# Substitutions in a minibinder against an Alistipes DUF1573 protein

The target was a DUF1573 domain-containing protein from Alistipes.

Target sequence: MATANLAALEETVDMESRETDADEVLLFDGGTVDLGELPLGGSREVRVGARNGSDKPVVVVEAYSSCDCTQVTYDRKPVQPGEKVFFTVRFSAEQPGTFFKKIAVRHSASDKPVTFAVQGIVTDE

Starting binder sequence: SLSKEERRARYRLINKYQSKYSDELDEWIEENYPGKSFDDILKMFQRDDGREFKAFLRYLEEKLS

The predicted pose of the binder on its target:
């Protein structure tokens, strides 16, 4: 693939440099996770993966949301370079309408937290 | 006020735009409603008149042009 030139091209200028951004040690598979539509009073769980893009082990120190409706859990073992950690997000539908919940993740490799989000629609029939 | 179907369609549209343009939404909030939480803004977007959601869409149109 003649892409050696392409990939190495000064176009690094932006390949968005996601993996090379020193502030983004944990690299999420995607942006916002859509939970779809769920009924009021229901709940839904999703797993969200992030890769350690650094060359050192990384420990997730905390992962939290501002809302009791959104609970986040994860494996506390150090994440080796190139490995993934998964965040299990459980959303409890307590109000009808659209929702968008940011989850902040603090880790050992930076003072700057990273965020991802879950969103969806709660139907009240 | 909106019918059930109209409200659901509004929610789907808000859902689509909030995920696709979340960075732009953060900027719009900081410019227009500094100090308001994202949750507060989503509640405003869901109001039947849709005034603030339309304002955000106009902001996007201008910014992306």

All the structures and binding effects described here were predicted by computation, and none was measured.

1. The first mutant, R12->N/N15->Y, changed helix 1 of the starting binder, our initial parent sequence. R12 had formed a salt bridge with target E37, while N15 had a backbone hydrogen bond with target Q119 and lay against Q119, G120 and I121. The mutant ranked worse, and no reliable pose emerged. Losing the charge pair was a plausible cause, but the two substitutions could not be judged separately.

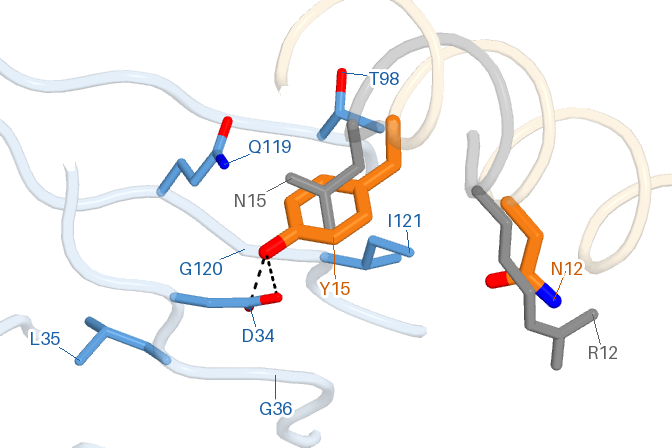
N15->Y and R12->N are shown near target D34, Q119 and I121, with old side chains gray, new ones orange and target residues blue. Only one of the repeated predictions is pictured each time, with dashes for its possible hydrogen bonds; the text goes by what most predictions agree on, which may be fewer bonds.

2. Next came N15->L/F38->Q/Y59->F. N15 had rested on the target's Q119 to I121 strand, F38 in helix 3 had touched target F100, and Y59 in helix 4 had no lasting contact. The calculation strongly disfavored this mutant and left its placement uncertain. Exchanging an aromatic ring for a polar amide beside target F100 may have cost a hydrophobic contact, though the other changes could also have mattered.

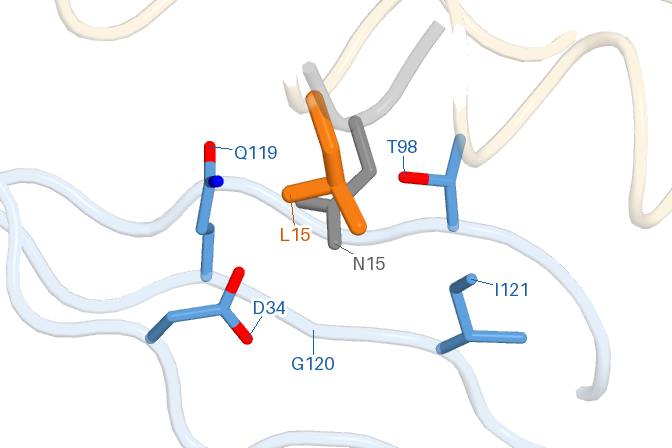
N15->L is laid onto the parent sequence's pose, near target Q119, G120 and I121.

3. K4->H/N15->S/S19->H altered three residues along helix 1, which had touched target E125, the Q119 to I121 strand and T32, respectively. The combination was predicted to impair binding. Without a dependable pose, we could only suppose that serine covered too little of the strand, or that histidine suited one of the other sites poorly.

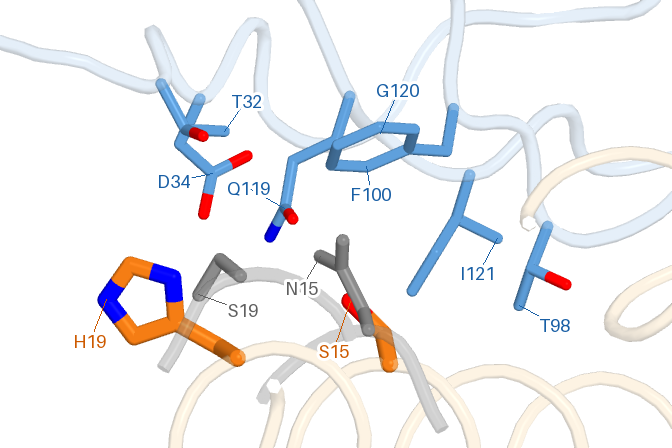
N15->S and S19->H appear with target T32, D34, Q119 and I121.

4. In N15->Y/S19->V/F38->Y, the outgoing residues had contacted the target's Q119 to I121 strand, T32 and F100, in that order. This mutant ranked better and became the parent sequence. The pose shifted, and Y15 hydrogen-bonded to target D34 while lying against T98, G120 and I121. V19 only grazed target D34 and Q119, and Y38 stayed on F100. Among other adjustments, binder R8 traded its salt bridge with target E37 for contact with E125. Tyrosine 15 looked the likeliest contributor, since a ring can cover the flat surface over a glycine while its hydroxyl reaches a carboxylate. It had also been in the first mutant, however, so its companions evidently mattered.

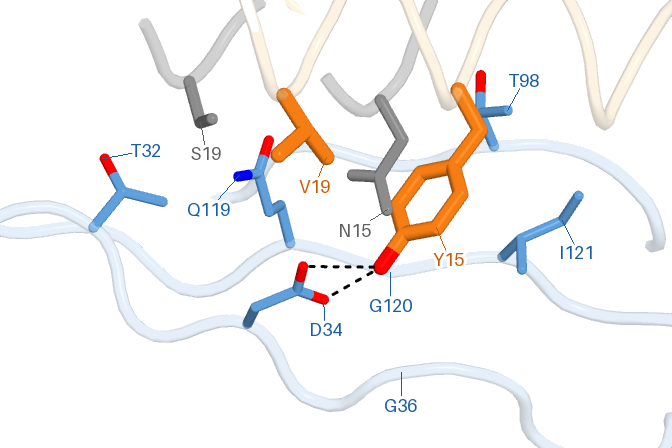
N15->Y and S19->V are shown with target T32, D34, T98, G120 and I121.

5. L42->V shortened a helix 3 side chain that had nestled against target F99 and F100. The result was inferior by the score, with no trustworthy pose. As a lone substitution, it pointed directly at position 42. Valine probably could not reach the aromatic patch as leucine did, and its branching near the backbone is also less suited to a helix.

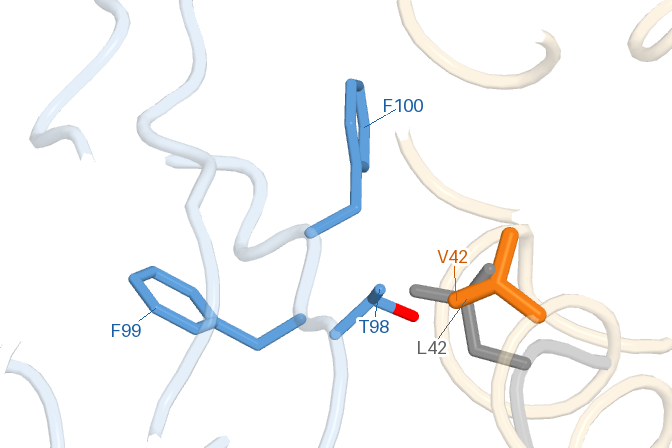
L42->V is shown beside target T98, F99 and F100.

6. K4->R/Y15->L/L42->F followed. K4 had been touching target D124, Y15 had held the hydrogen bond to target D34, and L42 had sat on target F99 and F100. This mutant ranked far worse and could not be placed with confidence. Leucine at 15 had no hydroxyl to offer, and phenylalanine at 42 may have been the wrong shape despite being hydrophobic.

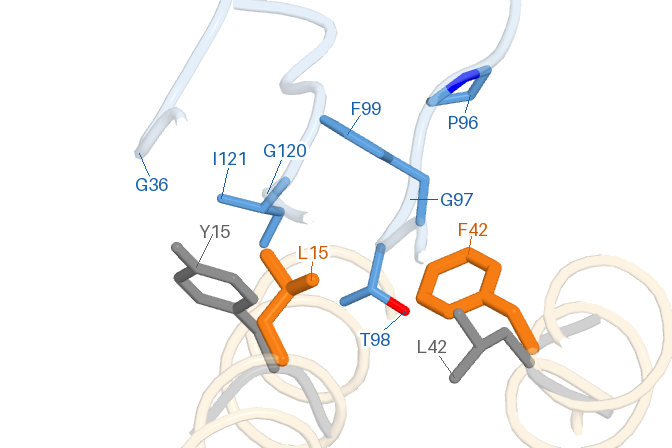
Y15->L and L42->F are overlaid on the parent sequence's pose, near target T98, F99, G120 and I121.

7. V19->Q/L42->N/K43->H replaced the leucine on target F99 and F100 along with two peripheral residues: V19 had brushed target D34 and Q119, and K43 had brushed Q95. The set was predicted to be strongly deleterious, and its contacts were unresolved. Suspicion fell mainly on asparagine 42, a short polar group where leucine had met two phenylalanines.

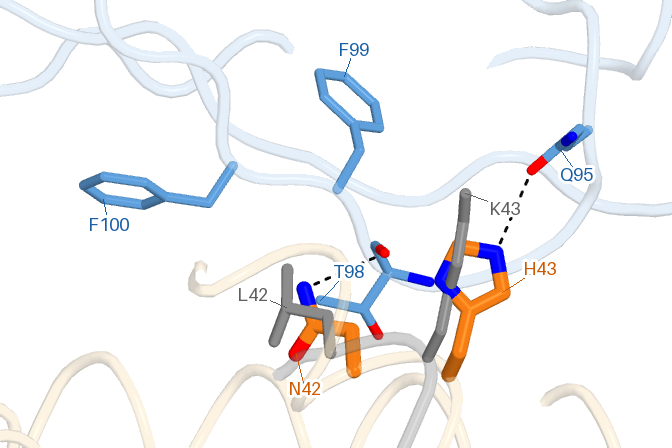
L42->N and K43->H appear with target Q95, T98, F99 and F100.

8. R12->N/Q46->Y involved helices 1 and 3. R12 had paired with target E37 and leaned on I121, while Q46 had touched target G97 and hydrogen-bonded to the T98 backbone. Binding was predicted to be greatly impaired, and no settled pose was found. Asparagine could not preserve the salt bridge, and a rigid tyrosine may have been unable to reproduce glutamine's bond to the backbone.

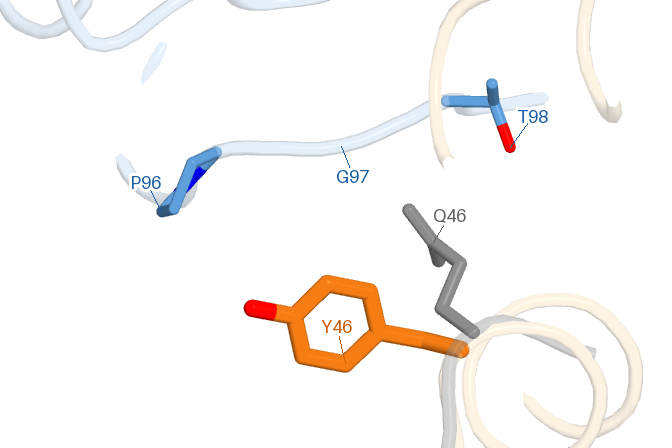
Q46->Y is laid onto the parent sequence's pose beside target P96, G97 and T98.

9. Y15->I changed only the residue that had bonded to target D34 and covered T98, G120 and I121. By the score it was far inferior, and its pose was unreliable. Hydrophobicity alone therefore seemed insufficient here. Isoleucine lacked both the flat ring and the hydroxyl, and either loss could have counted.

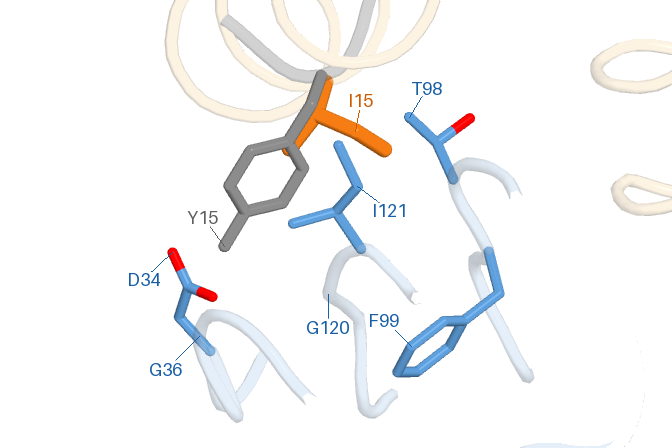
Y15->I is superposed on the parent sequence's pose, with target D34, T98, G120 and I121.

10. S22->L concerned a helix 2 serine that had made no persistent contact with the target. The substitution was predicted to improve binding and was carried into the parent sequence. L22 now reached target T32 and F100. The longer, nonpolar side chain presumably extended the hydrophobic contact around F100 without sacrificing an existing interaction.

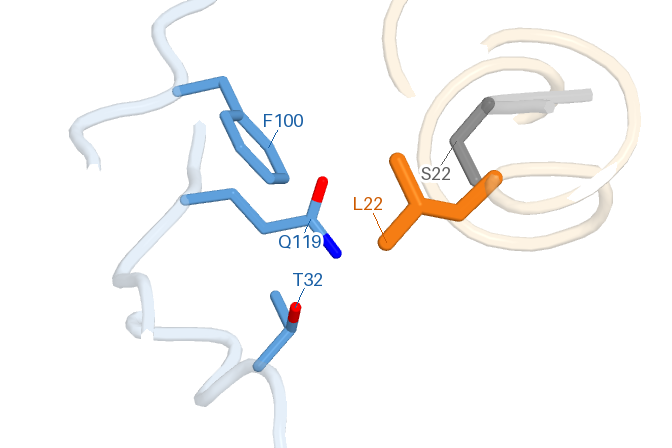
S22->L is shown with target T32, F100 and Q119.

11. R12->N/D39->Y/Q46->Y replaced three polar residues. R12 and D39 had formed salt bridges with target E37 and K101, respectively, and Q46 had bonded to the target's T98 backbone. The mutant was heavily disfavored by the calculation, with no credible pose. Removing both charge pairs was a reasonable explanation, but the other two substitutions had already fared badly together, so the effect of tyrosine 39 remained unknown.

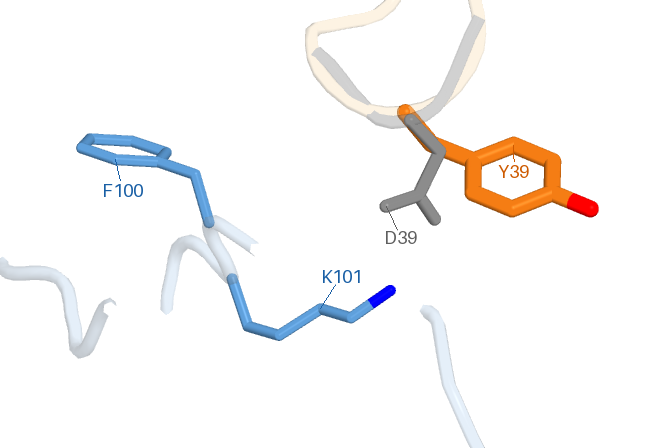
D39->Y is laid onto the parent sequence's pose next to target F100 and K101.

12. Then came R7->L/Y15->R/L42->G. R7 in helix 1 had been forming a salt bridge with target D124, Y15 had bonded to target D34, and L42 had lain against target T98 and F99. The mutant ranked far worse, and its binding geometry was uncertain. Glycine removed the side chain at 42 and may have loosened helix 3, while leucine 7 gave up a charge pair. Any attraction between arginine 15 and target D34 apparently did not compensate.

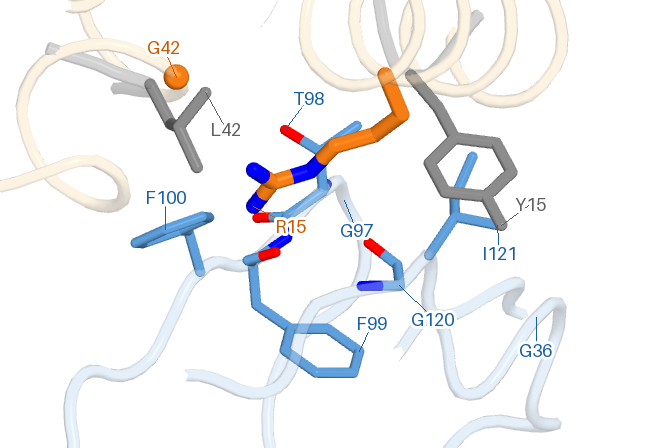
Y15->R and L42->G are overlaid on the parent sequence's pose, near target T98, F99, F100 and I121.

13. Y11->L/Y15->F exchanged two helix 1 tyrosines. Y11 had rested on target P96 and G97, and Y15 had joined its bond to target D34 with contacts on T98, G120 and I121. A large impairment of binding was predicted. L11 touched target G97 and I121, and F15 kept the ring contacts but not the hydrogen bond. Binder I14 and Q46 also lost interactions with target T98. The missing hydroxyl at 15 was an appealing explanation, although leucine 11 could have shared the blame.

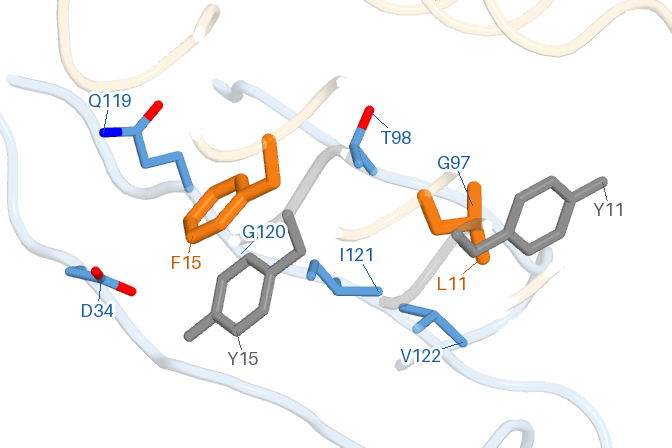
Y15->F and Y11->L appear with target D34, G97, T98 and I121.

14. Y38->M/K43->R lay in helix 3, where Y38 had contacted target F100 and K43 had no steady partner. The calculation favored the pair, and both entered the parent sequence. M38 remained on target F100, so that contact did not require a ring. R43 hydrogen-bonded to target Q95, although it also approached the like-charged K101, and binder Y11 and Y15 picked up target I121 and Q119, respectively. Methionine's flexible fit, arginine's reach or both may have supplied the gain.

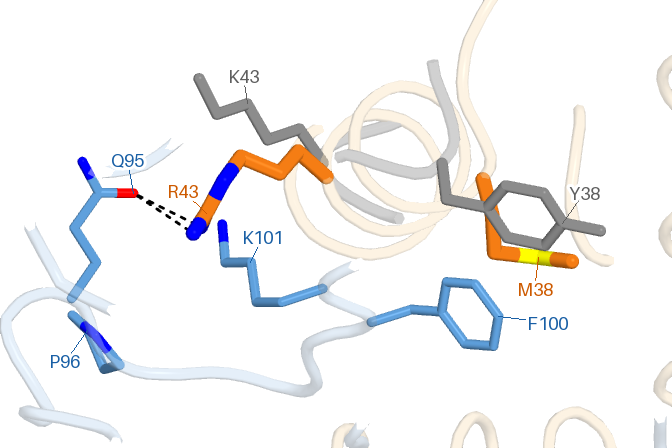
Y38->M and K43->R are shown with target Q95, F100 and K101, the old binder laid onto the new pose.

15. S65->Q changed the binder's last residue, in a loop with no regular target contact. It was predicted to be about neutral, and the parent sequence was kept. Glutamine found no partner either, as one might expect away from the interface.

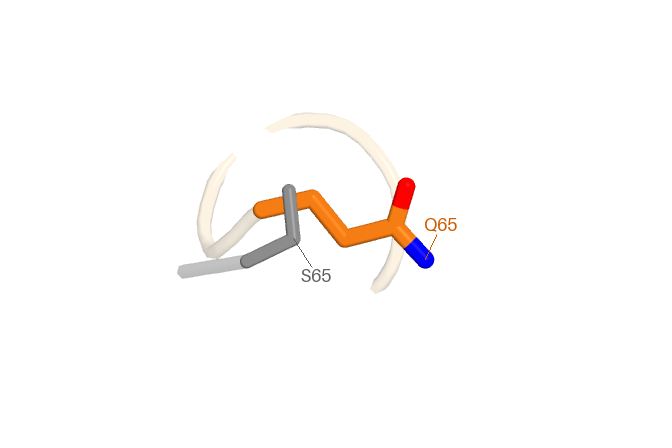
S65->Q is shown with no target residue close enough to be drawn.

16. Y11->Q/D48->P/S65->Q replaced a tyrosine that had touched target P96, G97 and I121, plus two loop residues without stable target contacts. This mutant was superior by the score and became the parent sequence. Q11 touched only target G97, and neither P48 nor Q65 engaged the target. Binder R8 gained a salt bridge with target D124, while several contacts elsewhere lapsed, so the contacts did not clearly explain the gain. Proline may have stiffened its loop; glutamine 65 had made little difference alone.

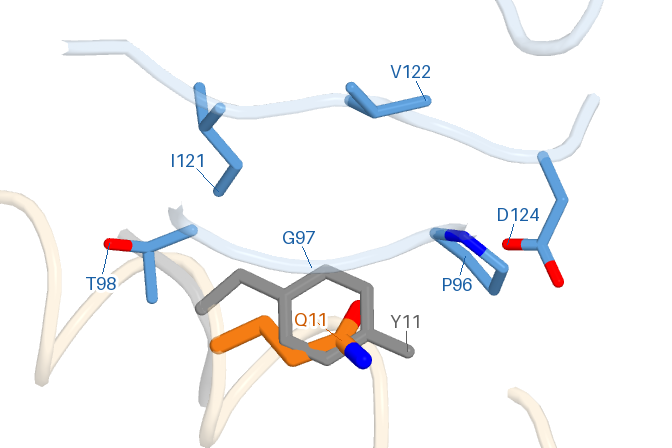
Y11->Q is shown near target P96, G97, I121 and D124.

17. In Y15->F/V19->S/L22->S, the old tyrosine had bonded to target D34, the valine had skimmed D34 and Q119, and the leucine had met T32 and F100. The combination was predicted to be highly deleterious. F15 stayed against the target without the hydrogen bond, S22 lost touch, and binder R8 let go of target D124 and E125. A new hydrogen bond from S19 to target Q119 apparently could not offset these losses.

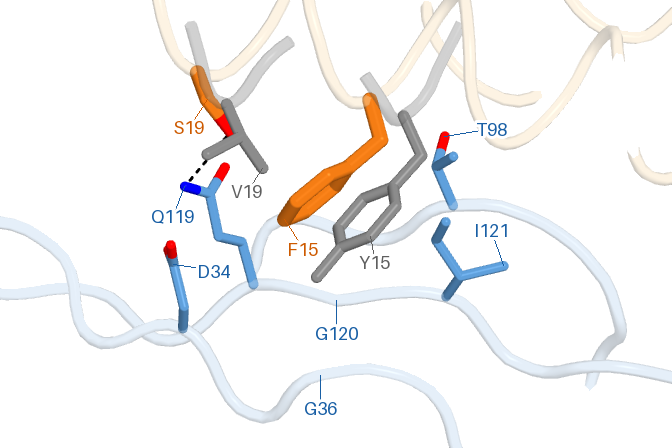
Y15->F and V19->S appear with target D34, Q119, G120 and I121.

18. Q18->S/R43->Y replaced a helix 1 glutamine that had hydrogen-bonded to target T98, Q119 and the F99 backbone, and an arginine that by then merely sat near target K101. The mutant ranked far worse. S18 scarcely reached target T98 and Q119, and Y43 made no sustained contact. Although binder Q11 and Y15 gained backbone hydrogen bonds with target T98, serine was probably too short to replace glutamine's bridge between two strands. A cost from tyrosine 43 could not be excluded.

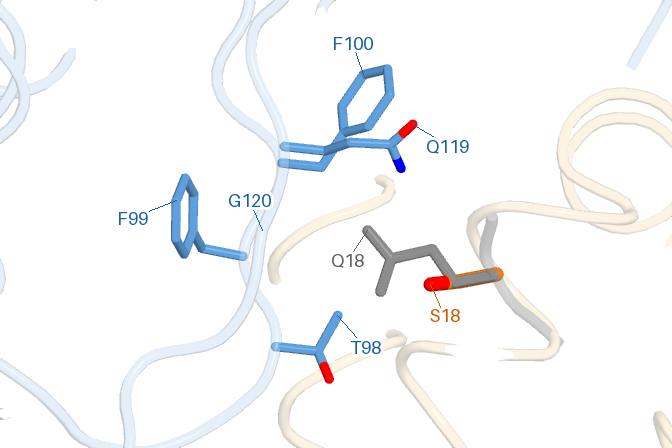
Q18->S is shown with target T98, F99 and Q119.

The best design overall was mutant 16, which ranked far better than the start and had a confidently predicted interface. Relative to the start, it carried Y11->Q/N15->Y/S19->V/S22->L/F38->M/K43->R/D48->P/S65->Q.

Final binder sequence: SLSKEERRARQRLIYKYQVKYLDELDEWIEENYPGKSMDDILRMFQRPDGREFKAFLRYLEEKLQ

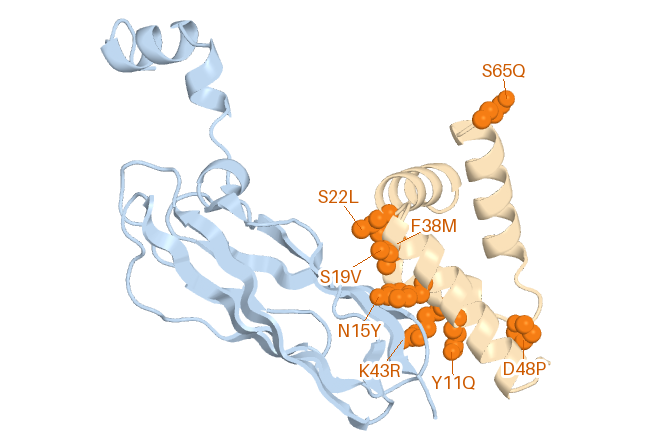
The final complex is shown with the target pale blue, the binder pale orange and the side chains that differ from the start as orange spheres.

So what did this target want from a binder? The predictions favored nonpolar side chains around target F99 and F100: leucine at binder positions 22 and 42, each supported by a single substitution, with methionine or an aromatic ring at 38. They favored tyrosine at binder position 15, its ring over target G120 and I121 and its hydroxyl available to D34. Glutamine at 18, linking two target strands, also appeared important, though it was never changed alone.

Around this core, the favored design matched charges, with binder R7 and R8 on target D124, R12 on target E37, and D39 on target K101; their individual worth was not isolated. The predictions argued against shortening leucine 42 or replacing tyrosine 15 with isoleucine. Less directly, they argued against a polar or aromatic residue at 42, losing the hydroxyl at 15, trimming glutamine 18 and removing the charge at 12.